# Redesigning a helical minibinder for an Arc family protein

The starting design is a 64-residue minibinder with two helices joined by a loop, set against a largely helical surface of an Arc family DNA-binding protein from Acinetobacter. All structures and binding outcomes here are computed, not measured.

Target sequence: MSDEVQFNLRIPAELKLRIAEVAKTNSRSINAEAQLRLEQSFENTKSYSEEEFEKAVNTFLEGFFTASVQACQMSIDQLHAQHGDNLIGDQKLYLEATKLMQSQYKRYLDKLPMFKKKPT

Starting binder: MEEYIREVEEMLEELLEQEEEFLELFPNMPGAEVFASGLEFLKAFRRFFREVSRELRREERRRR

Predicted structure:
Amino acid sequence: MSDEVQFNLRIPAELKLRIAEVAKTNSRSINAEAQLRLEQSFENTKSYSEEEFEKAVNTFLEGFFTASVQACQMSIDQLHAQHGDNLIGDQKLYLEATKLMQSQYKRYLDKLPMFKKKPT
Amino acid sequence: MEEYIREVEEMLEELLEQEEEFLELFPNMPGAEVFASGLEFLKAFRRFFREVSRELRREERRRR
């Protein structure tokens, strides 16, 4: 409280107006109303447990790597559909690099079960 | 928790370096925009992950 800092956010103008209206109704500044609501959010919303945090992060990473593997496969399929199996030059370099990237995403995806072994 | 955070941070750092190198090698290839968007998303996630991780570490220390 005594060590206040500036915290810059970009929010929709409508949201700022809603906060301003509530702050006026409660006879306090916009800053005070926003601070109170942020504090209440942490108190009224259950804090992240370590398990919930790990589960959320694993879910995000699993989705991201899965989508990345699929994007790589689509690029590979598109190159073969356009040029057949005998790619040369820059197209072949790009194909090989894309395959390498795809294998890296698959490797990270395989590592995720290691993070999941501790949910119980 | 600290070990999990460390492993995730290491994985993100390695991935970001690899994707930046990939985009440097193939900046004009079809589909590069998709990979560039993914890279920017990972950078934002790393920043978010670091912020949440710092708050969790502070809460853990207060309880000890």

The binder's first helix lays Tyr4, Met11, Leu15 and Phe22 along the target, from target Val57 and Phe115 to Tyr94. In the loop, binder Phe26 and Met29 also meet target Tyr94. The second helix returns across target Phe64, Phe60 and Phe53. Each mutant is made from, and compared with, the best design so far, called the working design.

## 1. Met1Lys

The binder is altered by Met1Lys, and its predicted grip loosens. Methionine rests against target Glu50, Phe53 and Glu54, whereas lysine only grazes the glutamates. Opposite charges nearby evidently do not guarantee a useful contact.

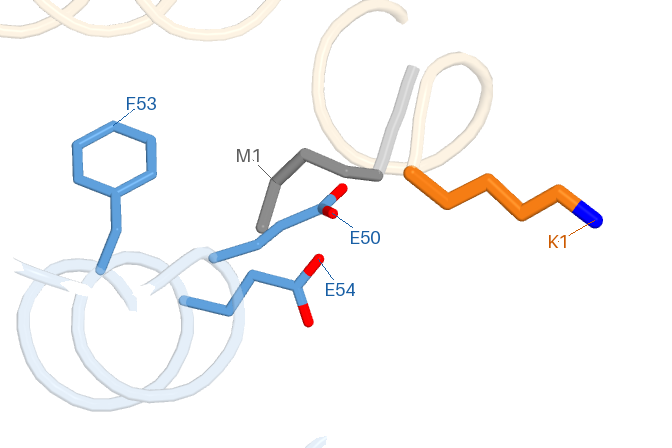
Met1Lys near target Glu50, Phe53 and Glu54, with the old side chain gray, the new one orange and target residues blue. Throughout, dashed lines are the polar contacts of just the one model drawn; the text counts only contacts that most of the models share.

## 2. Tyr4Ile

Under Tyr4Ile, predicted affinity goes down. This first-helix tyrosine lies against target Glu54, Val57, Asn58 and Phe115, hydrogen bonding to Asn58 and the Glu54 backbone. Isoleucine keeps only target Phe115, probably because it lacks both the reach and the hydroxyl.

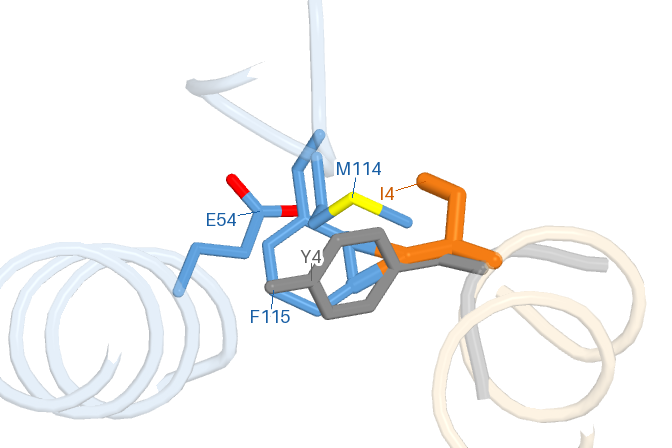
Tyr4Ile near target Glu54, Met114 and Phe115, with the old binder superimposed on the new pose.

## 3. Tyr4Ile/Phe41Tyr/Ser53Met

Tyr4Ile/Phe41Tyr/Ser53Met counts as a predicted loss for binding. In the second helix, binder Phe41 originally touches target Phe60 and Phe64, while binder Ser53 skims target Phe53. The mutant cannot be placed reliably, so its contacts are unknown. Tyr4Ile is unfavorable alone, leaving the other two changes unjudged.

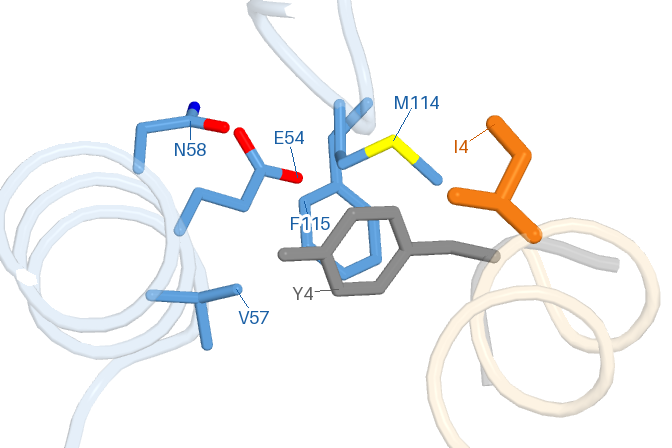
Tyr4Ile with target Glu54, Val57, Asn58, Met114 and Phe115.

## 4. Phe45Pro

The change Phe45Pro weakens the modelled hold. The original ring sits against target Val57 and Phe60, and the mutant has no dependable pose. Proline both removes that ring and lacks the backbone hydrogen-bond donor a helix needs, so it may distort the second helix.

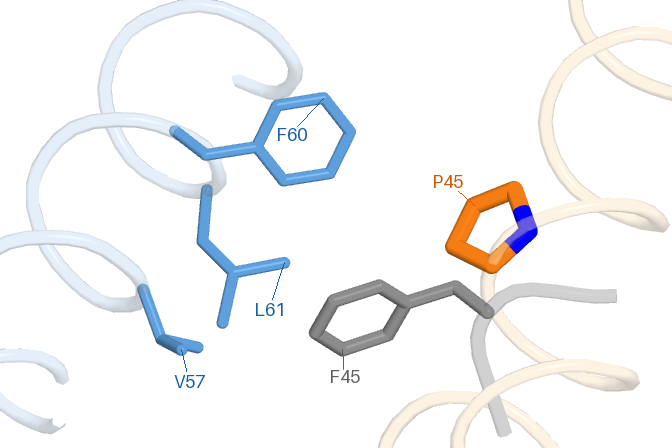
Phe45Pro beside target Val57, Phe60 and Leu61.

## 5. Ala32Asp

With Ala32Asp, computed affinity rises. Alanine, early in the second helix, has no lasting target contact. Aspartate merely brushes target Tyr94, and binder Met29 loses target Asp90, so the contacts do not explain the gain. Aspartate often stabilizes the start of a helix, which may apply here. This mutant becomes the working design.

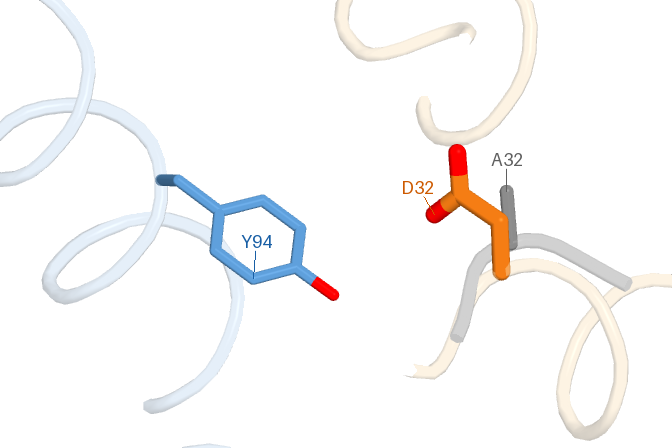
Ala32Asp near target Tyr94.

## 6. Glu19Arg

Glu19Arg is a predicted win for binding. The first-helix glutamate hydrogen bonds to target Tyr105; arginine keeps that bond and adds one to target Ser68. Its long side chain and multiple donors plausibly suit it to bridging these hydroxyls. A close approach between the like charges of binder Glu60 and target Glu50 also disappears. The change is carried forward.

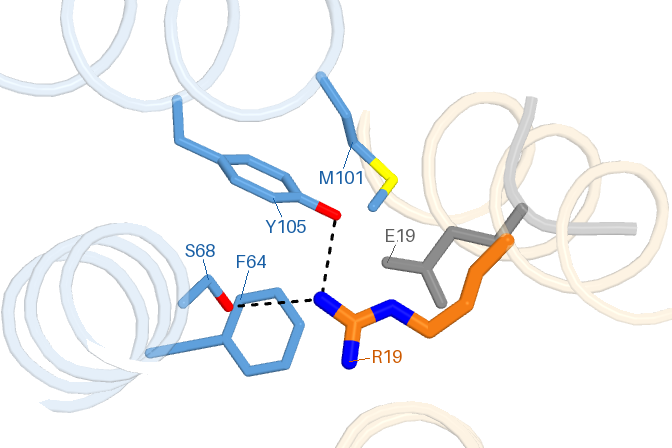
Glu19Arg among target Phe64, Ser68, Met101 and Tyr105.

## 7. Val34Ile/Phe35Met/Phe45Ser

The binder takes on Val34Ile/Phe35Met/Phe45Ser, and its predicted grip loosens greatly. Binder Ile34 sits more fully on target Ala71 and reaches Met74. However, binder Met35 retains only target Met101, giving up Ala71, Cys72 and Ser75, while binder Ser45 keeps target Phe60 but loses Val57. Removing two rings from the second helix is the likely cost, though it cannot be apportioned.

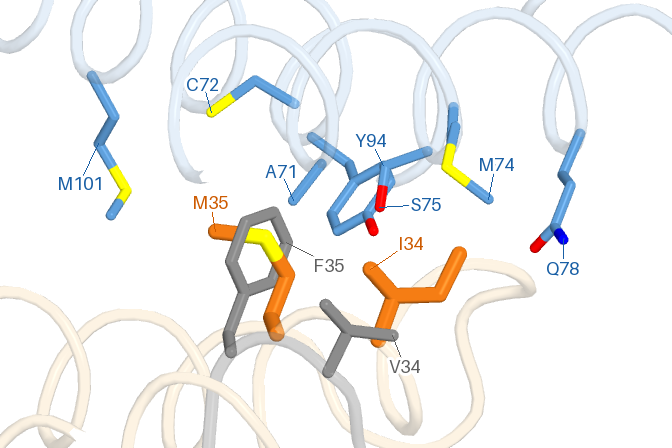
Phe35Met and Val34Ile near target Ala71, Cys72, Met74, Ser75 and Met101.

## 8. Phe22Val

Under Phe22Val, expected affinity falls sharply. The ring, late in the first helix, spans target Tyr94, Ala97 and Met101. Valine misses Ala97, and binder Arg19 loses its bond to target Ser68. Valine is also hydrophobic, so size and shape appear to matter here.

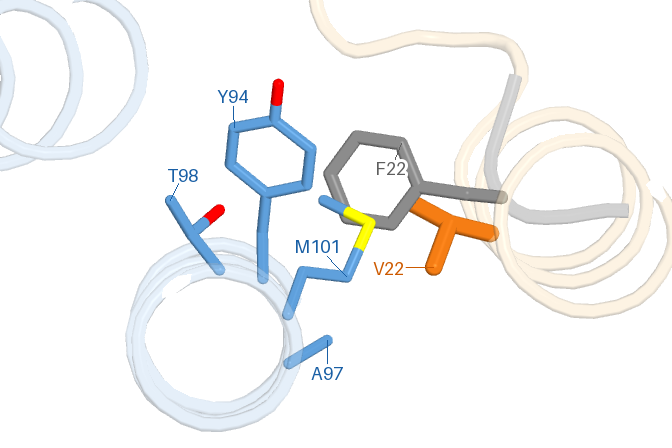
Phe22Val against target Tyr94, Ala97, Thr98 and Met101.

## 9. Glu7Ala/Ala44Glu/Glu55Gln

Glu7Ala/Ala44Glu/Glu55Gln rates as a predicted gain. None of the replaced residues holds a steady target contact in the working design. Now binder Ala7 touches target Phe115, while binder Glu44 remains unengaged. Late in the second helix, binder Gln55 settles against target loop residues Ser47 and Tyr48 and hydrogen bonds to the Tyr48 backbone; its amide, unlike glutamate, can donate such bonds. Binder Phe48 also reaches target Tyr48. No change can be credited separately, and all three are kept.

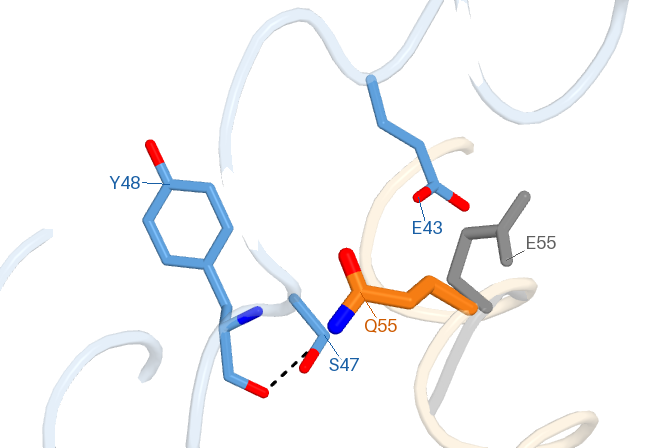
Glu55Gln near target Glu43, Ser47 and Tyr48, with the old binder superimposed on the new pose.

## 10. Met29Lys

The change Met29Lys leaves the modelled grip about as it was. This loop methionine touches target Asp90 and Tyr94. Lysine keeps only Tyr94, its hydrocarbon stem perhaps standing in for methionine. The working design retains Met29.

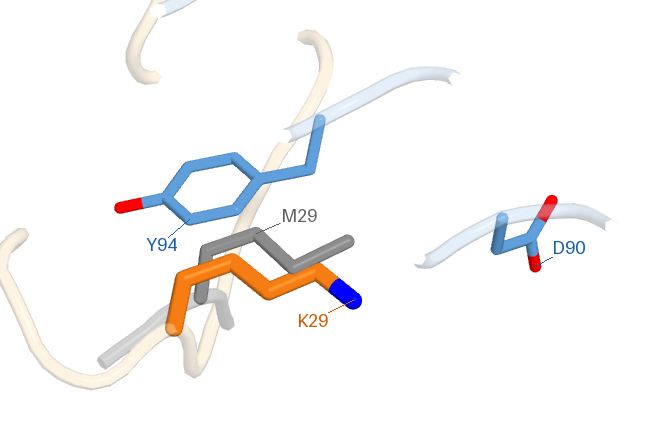
Met29Lys beside target Asp90 and Tyr94.

## 11. Phe48Val/Leu56Arg

With Phe48Val/Leu56Arg, predicted affinity drops steeply. In the second helix, binder Val48 loses the contact that phenylalanine makes with target Tyr48. Binder Arg56 stays on target Phe53, as leucine does, and adds a hydrogen bond to target Ser49. That bond apparently fails to offset the lost packing, although either change could contribute.

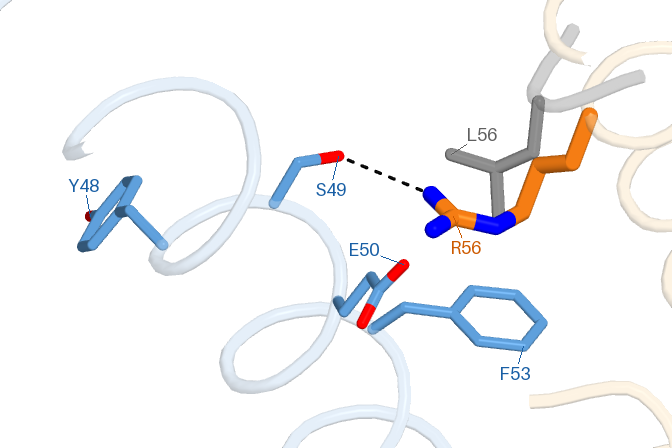
Leu56Arg with target Tyr48, Ser49, Glu50 and Phe53.

## 12. Met1Gln

Met1Gln is neutral for predicted binding. Glutamine keeps target Glu50 but gives up Phe53 and Glu54, while binder Pro30 gains backbone hydrogen bonds to target Ser75 and Tyr94. Methionine thus seems dispensable at the chain's tip, and lost packing may not fully explain the earlier lysine result. The working design is unchanged.

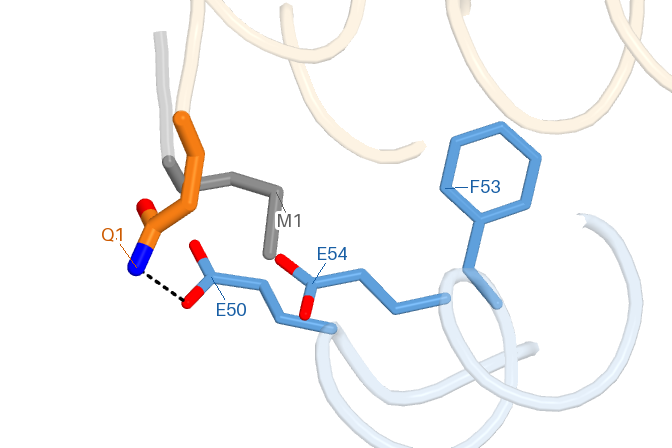
Met1Gln near target Glu50, Phe53 and Glu54.

## 13. Val52Leu/Arg58Asn

Altered by Val52Leu/Arg58Asn, the binder has a looser predicted grip. Binder Val52 touches target Tyr48 and Phe53, but leucine keeps only Phe53. Binder Asn58 loses arginine's faint contact with target Leu36. Binder Phe48 and Gln55 also lose packing against the target loop, suggesting that leucine may fit this corner poorly, though it is not tested alone.

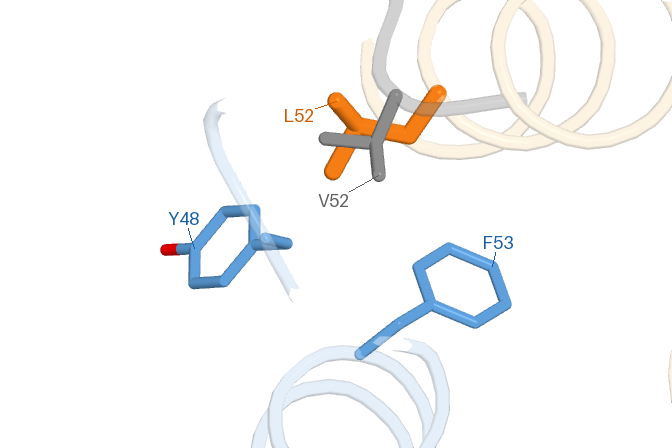
Val52Leu beside target Tyr48 and Phe53.

## 14. Leu56Asn

Under Leu56Asn, computed affinity declines. Leucine lies against target Phe53, whereas asparagine only grazes target Tyr48. Binder Gln55 also loses target Ser47 and its bond to the Tyr48 backbone. A short polar side chain probably covers the Phe53 ring too poorly to hold this end of the helix in place.

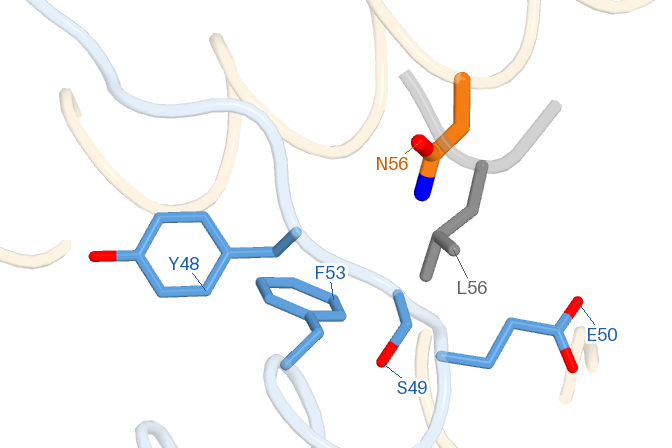
Leu56Asn with target Tyr48, Ser49, Glu50 and Phe53.

## 15. Leu42Ile/Phe48Met

Leu42Ile/Phe48Met counts as a large predicted loss. Midway along the second helix, binder Ile42 preserves leucine's contacts with target Phe60 and Phe64. Binder Met48 loses target Tyr48, and binder Gln55 loses the same contacts as in the previous mutant. Both mutants lacking binder Phe48 fare much worse, which points to its ring, but each carries a second change.

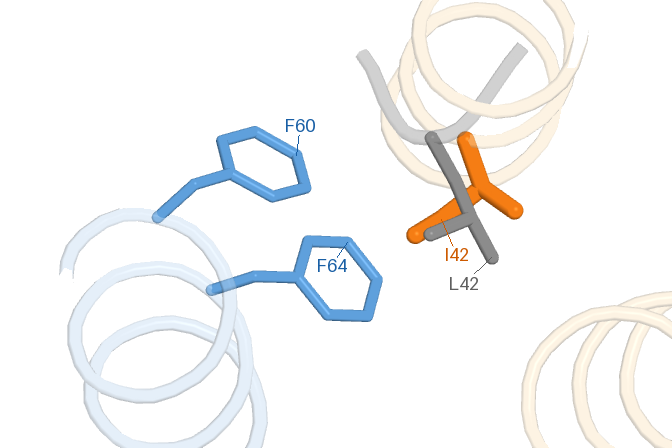
Leu42Ile against target Phe60 and Phe64.

## 16. Met11Leu/Glu51Arg

The binder is altered by Met11Leu/Glu51Arg, and its predicted grip tightens. In the first helix, binder Leu11 keeps target Leu61 and Tyr108 but gives up Phe65 and Phe115, while binder Leu15 trades target Tyr108 for Phe64. In the second, binder Arg51 reaches target Thr45, where glutamate has no steady contact. Binder Pro30 gains backbone bonds to target Ser75 and Tyr94, but these also appear in mutants that do not improve. The source of the gain is unresolved, and both changes are kept.

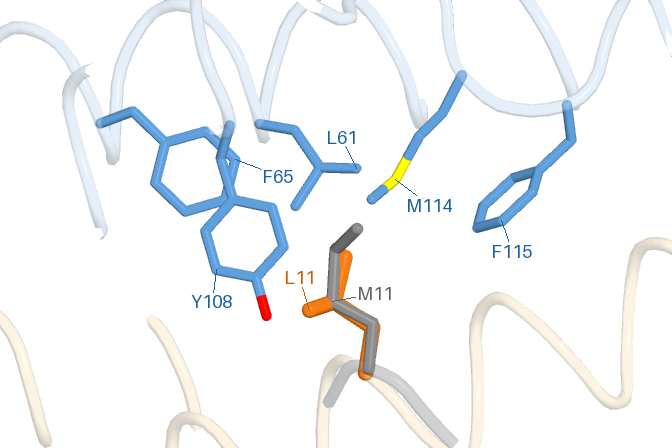
Met11Leu among target Leu61, Phe65, Tyr108, Met114 and Phe115.

## The final design

The best design carries Glu7Ala/Met11Leu/Glu19Arg/Ala32Asp/Ala44Glu/Glu51Arg/Glu55Gln. It is predicted to bind far better than the starting design, with a confidently modelled interface.

Final binder: MEEYIRAVEELLEELLEQREEFLELFPNMPGDEVFASGLEFLKEFRRFFRRVSRQLRREERRRR

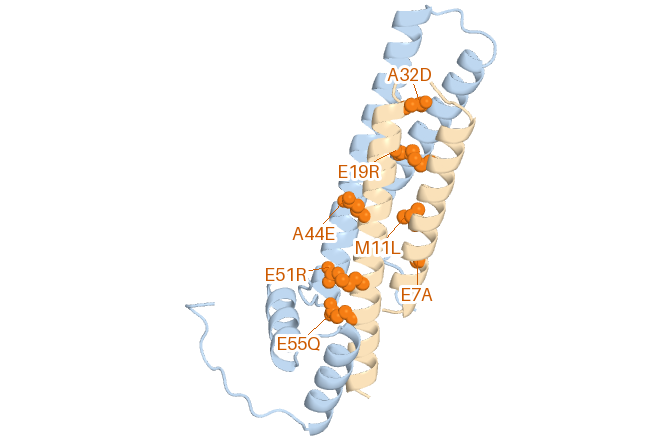
The final complex, with the target pale blue, the binder pale orange and side chains that differ from the start as orange spheres.

## What this target wants from a binder

The predictions favor large hydrophobic side chains along the target's helices. The clearest cases are binder Phe22 against target Tyr94, Ala97 and Met101, binder Tyr4 near target Val57 and Phe115, and binder Leu56 on target Phe53. Rings at binder positions 35, 45 and 48 and valine at 52 also appear favored, though that evidence comes mostly from combined changes.

Polar groups are favored where they reach partners, as binder Arg19 does with target Ser68 and Tyr105 and, less certainly, binder Gln55 with the target Tyr48 backbone. Aspartate is preferred to alanine at binder position 32, for unclear reasons. Binder positions 1 and 29 tolerate some substitution, though lysine is disfavored at 1.

The predictions argue against shrinking the aromatic side chains at the interface, placing proline within the second helix, or counting on a new hydrogen bond to repay lost packing.